# Substitutions in a nanobody against an IS200-like transposase domain

The site on this target, a transposase IS200-like domain-containing protein from the Patescibacteria group, poses a problem of mixed chemistry. Aromatic and aliphatic side chains lie among polar and charged groups on helices and loops, and a binder must cover the former while leaving the latter paired or solvated. All structures and outcomes here come from computational prediction, with no experimental measurement behind them.

Target sequence: MSIRTVNFVPNEFYHIYNRGNNKNLIFHDNSDYHRLLKLLYTANSMKNLVIRDFSKTIYQLERGERLVSIGAYCFMPNHFHLLLTPTKNGNITKFMHKLCTSYSMYYNNKYMRTGKLFEDKFKSEHADSDRYLKYLFSYIHLNPLKIIDKDWKNKNIKKLGVDFLSNYKFSSYIDYLGKDRDDKIILNRVDFPNYFPTEHSFKTEIIDWLQPA

Starting nanobody (VHH): QVQLVESGGGLVQAGGSLRLSCAASRYIFNTLAMAWFRRAPGKEREFVAAILRGVDWAYYADSVKGRFTISRDHAKNTVSLQMNSLRPEDTAVYYCAINLAYFGIPSSEEYNYWGQGTRVTVSA

Predicted complex (target, then binder):
């Protein structure tokens, strides 16, 4: 058991991420992405819920109290990013354990493998200022651009970038655009500063990032 | 250990159509994308189109958008390129490729497996 030196406290905000062992892919088909997406909802419970069926009705499941509030997320082919605030001390670690364990069991069963899927420790960064926290919203939502161009920050990819991000279903980007989808219930936006009160203000922020300085 | 075999190339007049196909000899578990590249005489290999596994998103070079369509048959480990409204400048050897990285879809250096190529000639 590793000892974590970072204390995750309520009303503070954290960038949390984990990656496949040896940088291996953690998603191989659409169902894999959707499984982790639904686990963001079901693992976010103080209860130890036994889930047999990950159907469309999973969002009707009564969770009781949540472990965390989720402000943003992005699933990449071999890693994922979350923006979290815990409901109490220790709940980020508990949530991440439930999330990664449940996905690893699904993955190992589906692909007939054993052993660790994720690296031993998830990574964390404390968002200790409004400027840094606001930046993390953009960082997380822009991250999928690496799929189409690892050097996108040094290039003008505005049109391609907007098209790609608008169609990428495995980040919270489209929820901030105002798309009405069932998965939006995963987010707990009221527990985060209201940096983007309108869809327009969010779009403006992203477009500014996609333009050369 | 994995072989990619392209087919469907040939001679066609400008404005015509061809459908290229690429079959993989076995399923590659960690595939991010399957793609088509091409090399015209005297030029370097260039990206044509790719389809991402899992999210099923297709990405095209600007020169072929609206004319070419990439598609994938999940059951047969095949990727196809439907080429419509062909132009003489589309004349090239077309290569199928598989990307195992999590990034760099249009970058040829990120692709791990390559086919032998199939020749497409578009006459004026």
């Amino acid at each position: 058991m590793s000892i974590r030196t970072v204390n995750f406290v309520p009303n503070e905000f954290y960038h949390i991420y984990n990656r496949g062992n040896n940088k291996n892919l953690i998603f191989h088909d659409n169902s894999d992405y959707h499984r982790l997406l639904k686990l963001l909802y079901t693992a976010n419970s103080m209860k130890n819920l036994v889930i047999r069926d990950f159907s469309k009705t999973i969002y009707q499941l009564e969770r009781g109290e949540r472990l965390v509030s989720i402000g943003a997320y992005c699933f990449m082919p071999n890693h994922f990013h979350l923006l979290l605030t815990p409901t109490k001390n220790g709940n980020i670690t508990k949530f991440m354990h439930k999330l990664c364990t449940s996905y690893s069991m699904y993955y190992n069963n589906k692909y007939m493998r054993t052993g660790k899927l994720f690296e031993d420790k998830f990574k964390s960064e404390h968002a200790d200022s409004d400027r840094y926290l606001k930046y993390l919203f953009s960082y997380i939502h822009l991250n999928p651009l690496k799929i189409i161009d690892k050097d996108w920050k040094n290039k003008n990819i505005k049109k391609l970038g907007v098209d790609f991000l608008s169609n990428y279903k495995f980040s919270s980007y489209i929820d901030y655009l105002g798309k009405d989808r069932d998965d939006k219930i995963i987010l707990n936006r009221v527990d985060f500063p209201n940096y983007f009160p309108t869809e327009h203000s969010f779009k403006t922020e992203i477009i500014d990032w996609l333009q050369p300085a | 250990q994995v072989q990619l075999v392209e087919s469907g190339g040939g001679l066609v007049q400008a404005g015509g159509s061809l459908r290229l196909s690429c079959a993989a000899s076995r399923y590659i578990f960690n595939t991010l994308a399957m793609a088509w590249f091409r090399r015209a005489p005297g030029k370097e290999r260039e990206f044509v189109a790719a389809i991402l596994r899992g999210v099923d998103w297709a990405y095209y070079a600007d020169s072929v958008k609206g004319r070419f369509t990439i598609s994938r048959d999940h059951a047969k480990n095949t990727v196809s390129l439907q080429m419509n409204s062909l132009r003489p400048e589309d004349t090239a050897v077309y290569y199928c490729a598989i990307n195992l990285a999590y990034f760099g879809i249009p970058s040829s250096e990120e692709y791990n497996y390559w086919g032998q190529g199939t020749r497409v000639t578009v006459s004026a």

Numbering is sequential along each chain and follows no antibody scheme. Each variant is made from, and compared with, the best design so far, called the incumbent.

## 1. G54->L

In the binder's CDR2, G54 hydrogen-bonds through its backbone to target N30. Leucine here is expected to reduce affinity greatly, and the starting design stays. The variant has no reliable predicted pose; the close backbone approach may leave no room for a side chain.

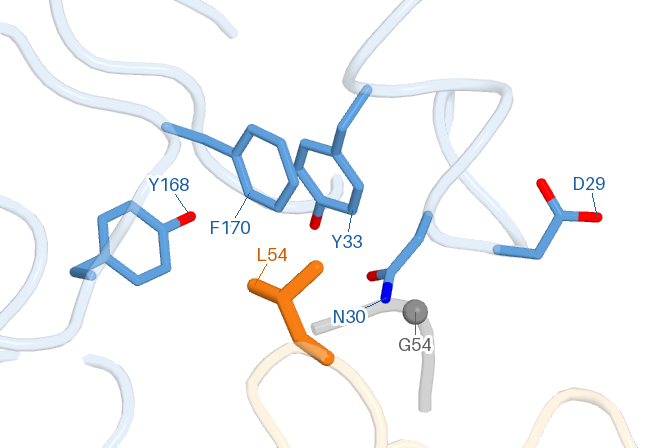
G54->L near target D29, N30, Y33, Y168 and F170, with the old residue in gray, the new side chain in orange and target residues in blue. Here and below, any dashes link polar atoms that lie close in one sampled model; some don't hold up in repeat predictions, and the text doesn't count them.

## 2. I105->V

I105 in CDR3 rests against target I147, and their backbones share a hydrogen bond. With valine, expected affinity is essentially unchanged, so isoleucine is kept. V105 preserves these interactions, and binder G104 gains a backbone hydrogen bond to target K146. The missing methyl group appears to matter little.

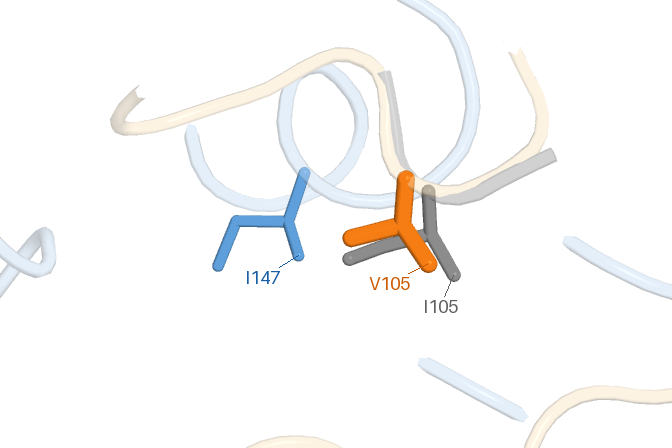
I105->V beside target I147.

## 3. W57->L

W57 in CDR2 lies against target I148, L160 and F164, all in helices. Substitution by leucine is expected to enhance affinity greatly, and this variant becomes the incumbent.

L57 keeps target F164 and otherwise shifts to N167 and Y168. Binder F29, V55 and Y59 gain contacts with target R113, Y168 and I148, respectively. Meanwhile, binder R53 loses its hydrogen bond to target H28, and binder Y102 leaves target P77 and N78. Such widespread changes suggest that a smaller nonpolar side chain lets the whole nanobody settle differently.

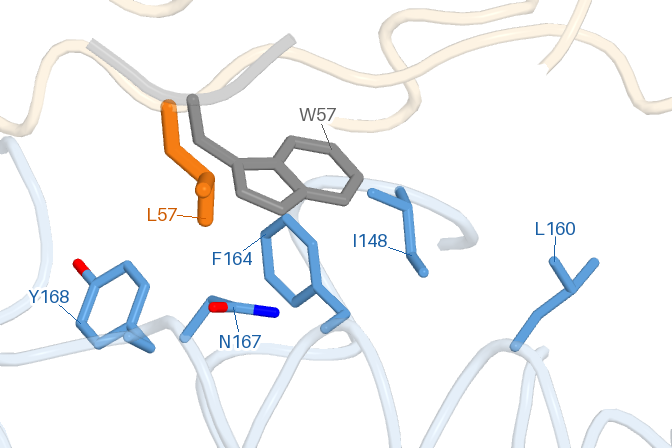
W57->L among target I148, L160, F164, N167 and Y168.

## 4. I105->L

Binder I105 now touches target I148 as well as I147. Its isomer leucine leaves predicted affinity about level and is not adopted. L105 loses I148 but retains the packing and backbone hydrogen bond with I147. As with valine, the backbone pairing seems to tolerate a change in aliphatic shape.

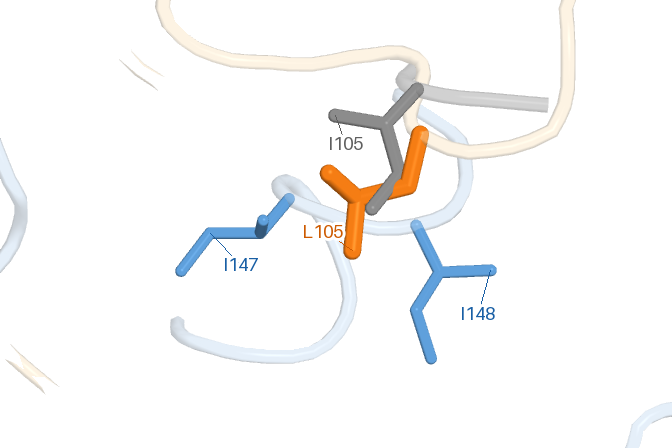
I105->L with target I147 and I148.

## 5. G54->L in the L57 background

Binder G54 still hydrogen-bonds to target N30 in the incumbent. The leucine substitution is again expected to reduce affinity sharply, so glycine remains. No dependable binding mode emerges. A similar result in both backgrounds points to a local constraint, perhaps crowding or a loop conformation that glycine adopts most easily.

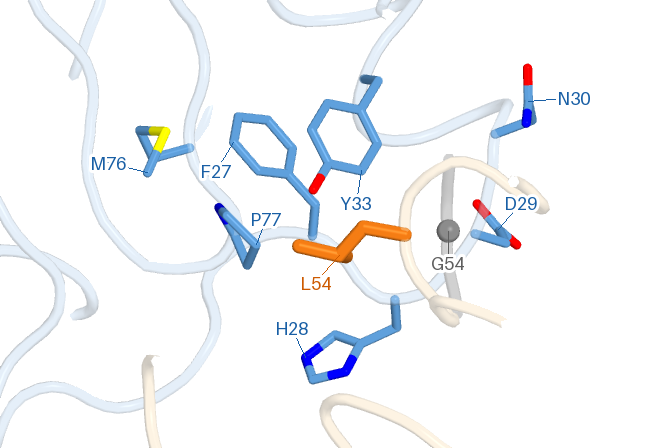
G54->L laid onto the earlier design's pose, with target F27, H28, D29, N30, Y33, M76 and P77.

## 6. L57->H

Histidine replaces binder L57, which contacts target F164, N167 and Y168. A large reduction in affinity is expected, and leucine is retained. The variant cannot be placed on the target with confidence. Its polar imidazole may be costly to strip of water against this largely aromatic patch.

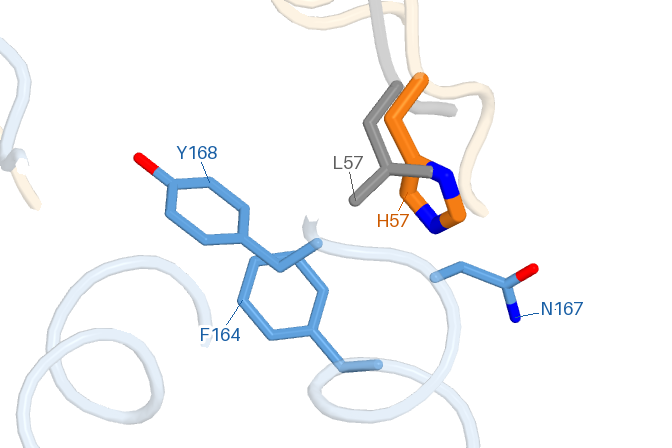
L57->H near target F164, N167 and Y168.

## 7. F29->N

F29 in CDR1 sits among target H28, Y107, Y111 and R113, and its backbone hydrogen-bonds to H28. Asparagine is expected to reduce affinity severely, leaving the incumbent in place. The resulting pose is too uncertain to assign contacts, but a short polar amide probably cannot replace a phenyl ring within an aromatic cluster.

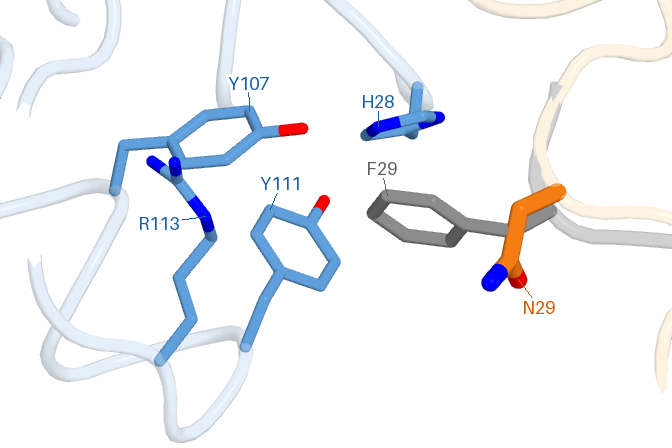
F29->N with target H28, Y107, Y111 and R113.

## 8. F103->P

In the incumbent, CDR3 residue F103 bridges target M76, P77 and H79 on one segment and K146, I147 and K150 on another. Expected affinity falls steeply with proline, which is not carried forward.

P103 reaches only K150. Binder G104 and I105 lose their backbone hydrogen bonds to target I147, and I105 leaves target I148, although binder R53 regains its bond to target H28. Proline likely removes the bridging surface and also distorts the adjoining backbone.

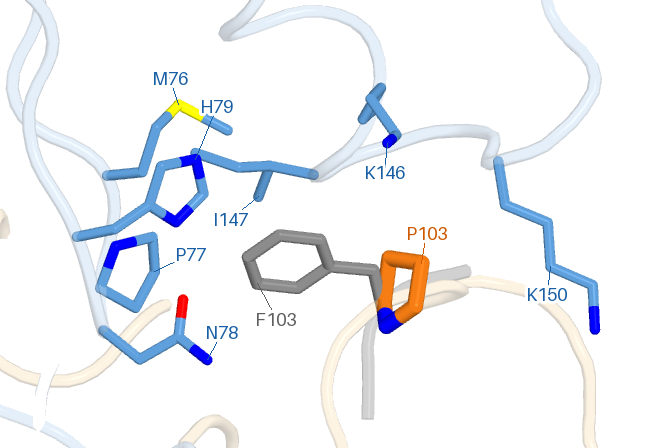
F103->P among target M76, P77, N78, H79, K146, I147 and K150.

## 9. Y102->N

Y102 in CDR3 has no persistent target contact in the incumbent. Changing it to asparagine is expected to enhance affinity, and N102 joins L57 in the new incumbent. N102 makes no lasting contact either, so the contacts do not explain the gain. An effect on loop conformation is possible.

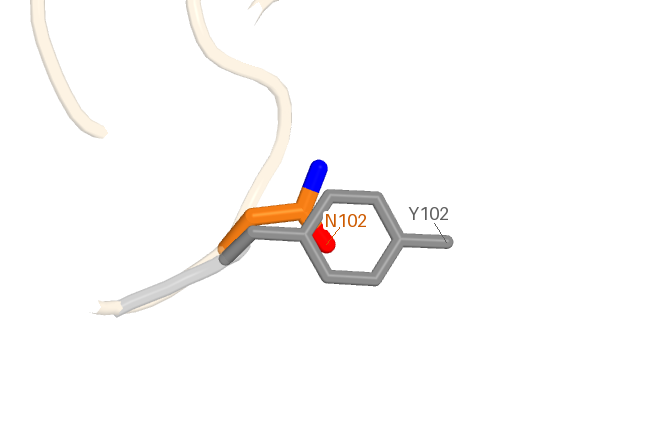
Y102->N, with no target residue close enough to be drawn.

## 10. F103->P in the N102 background

Next to N102, binder F103 still spans target M76, P77, H79, K146, I147 and K150. Proline is expected to reduce affinity here too, and phenylalanine stays. P103 touches only K146 and K150, while binder R53 again recovers its bond to target H28. The neighboring backbone hydrogen bonds survive this time, which may explain the milder penalty.

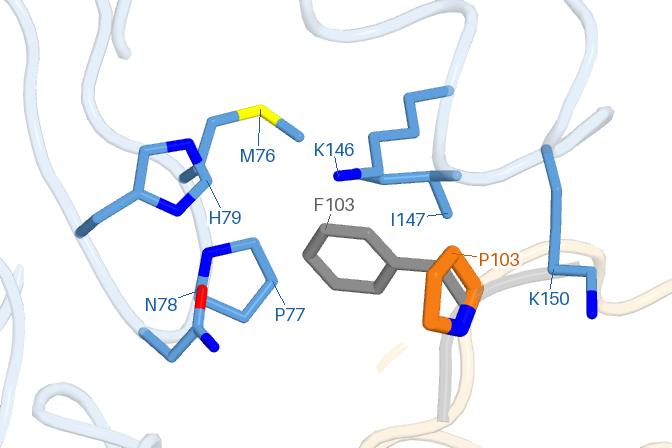
F103->P with target M76, P77, N78, H79, K146, I147 and K150.

## 11. F103->V

Valine takes the place of the same bridging residue, binder F103. The expected effect is reduced affinity, so the incumbent stands. V103 holds target K146, I147 and K150 but misses M76, P77 and H79. Because valine lacks proline's backbone restriction, insufficient reach is a plausible weakness of both substitutions.

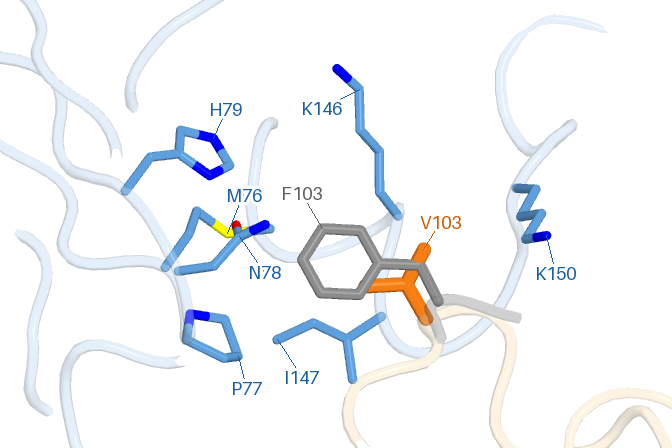
F103->V among target M76, P77, N78, H79, K146, I147 and K150.

## 12. V55->W

V55 in CDR2 nestles against target Y33, Y168 and F170. Tryptophan is expected to reduce affinity and is set aside. W55 keeps those partners and adds target N30 and K169, but binder G54 loses a hydrogen bond to that asparagine. The bulky indole may disturb the loop's close approach, at a cost that extra packing does not repay.

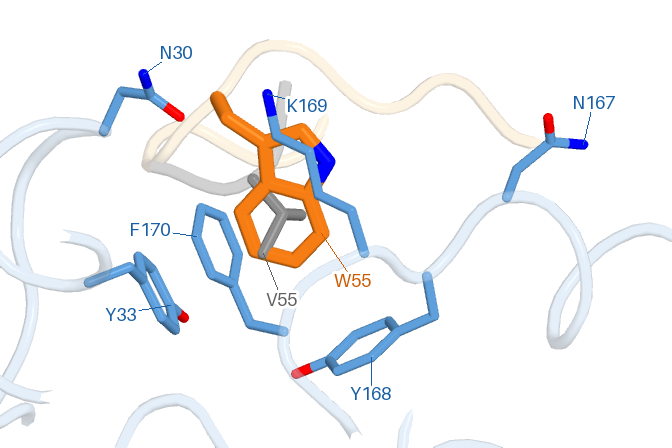
V55->W near target N30, Y33, N167, Y168, K169 and F170.

## 13. I28->P

I28 precedes F29 in CDR1 and does not consistently touch the target. With proline here, enhanced affinity is expected, and the variant takes over as incumbent. P28 also lacks a stable contact, while binder R53 trades packing against target H28 for a hydrogen bond to its backbone. That bond also appears in the disfavored F103->P variants, so it is a doubtful explanation. Proline may instead hold CDR1 in a suitable shape.

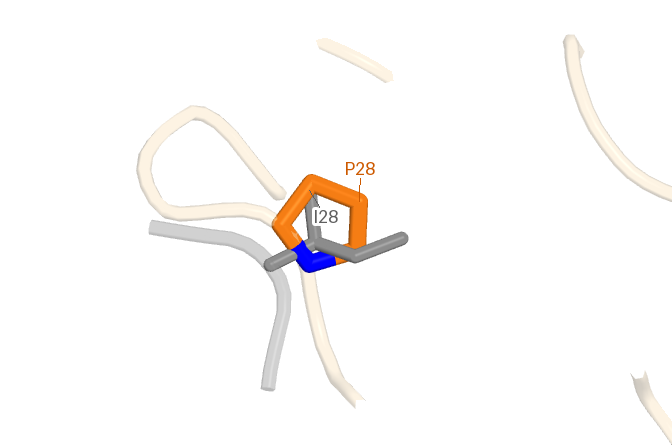
I28->P, with no target residue near enough to be shown.

## 14. L57->F

Binder L57, lying against target F164, N167 and Y168, becomes phenylalanine. This substitution is expected to reduce affinity, so leucine is carried on. F57 contacts F164 and N167 but loses Y168. Taken with tryptophan and histidine, it suggests that a compact, branched side chain fits this patch better than a flat ring.

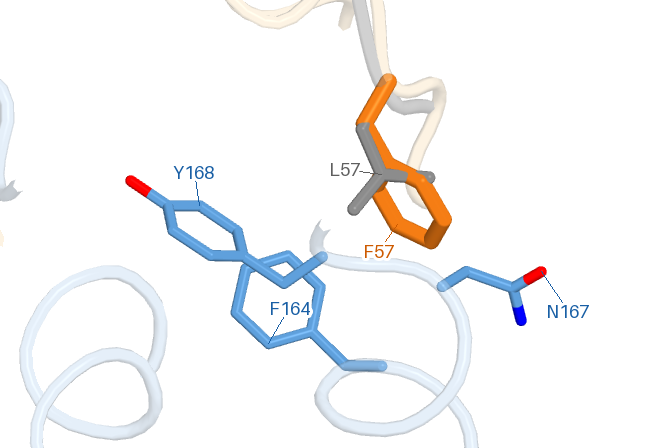
L57->F beside target F164, N167 and Y168.

## 15. R53->Q

R53 in CDR2 hydrogen-bonds to the backbone of target H28. No appreciable change in affinity is expected from glutamine, and arginine is kept. Q53 makes the equivalent bond, which suggests that a positive charge is dispensable here.

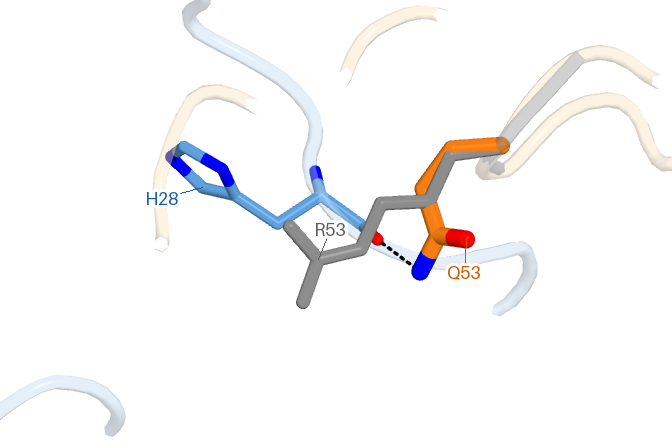
R53->Q with target H28.

## The resulting design

The best design overall combines I28->P, W57->L and Y102->N. Its modelled interface is confident, and its affinity is expected to be greatly enhanced over the start.

Final sequence: QVQLVESGGGLVQAGGSLRLSCAASRYPFNTLAMAWFRRAPGKEREFVAAILRGVDLAYYADSVKGRFTISRDHAKNTVSLQMNSLRPEDTAVYYCAINLANFGIPSSEEYNYWGQGTRVTVSA

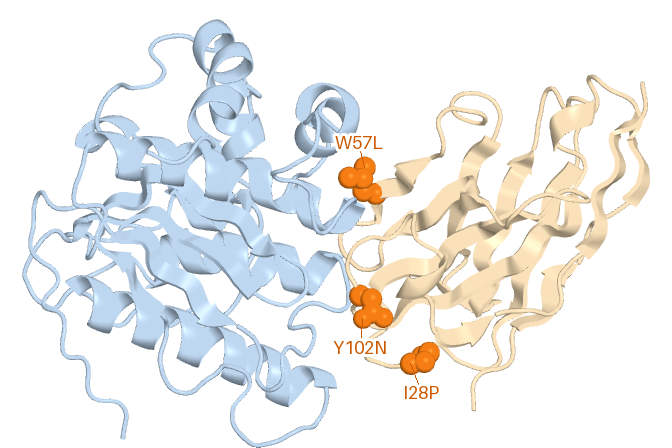
The final complex, with the target in pale blue, the binder in pale orange and side chains that differ from the start as orange spheres.

## What this target wants from a binder

The predictions favor an interface shared among all three CDRs. Large aromatic side chains suit binder position 29, against target H28, Y107 and Y111, and position 103, between the target segments around P77 and I147. CDR2 does best with compact residues: glycine at 54 for backbone bonding to target N30, valine at 55 against target Y33, Y168 and F170, and leucine at 57 against target F164, N167 and Y168.

Binder G104 and I105 pair with the backbone of target I147, and position 105 tolerates valine or leucine. Binder position 53 accepts either arginine or glutamine as a hydrogen-bond partner. Proline at 28 and asparagine at 102 are favored without steady target contact, possibly through loop shape.

The predictions disfavor leucine at binder position 54, tryptophan at 55, aromatic rings at 57, and the smaller residues tried at 29 and 103. Added contact appears to be a poor trade when it disturbs the backbone hydrogen bonds.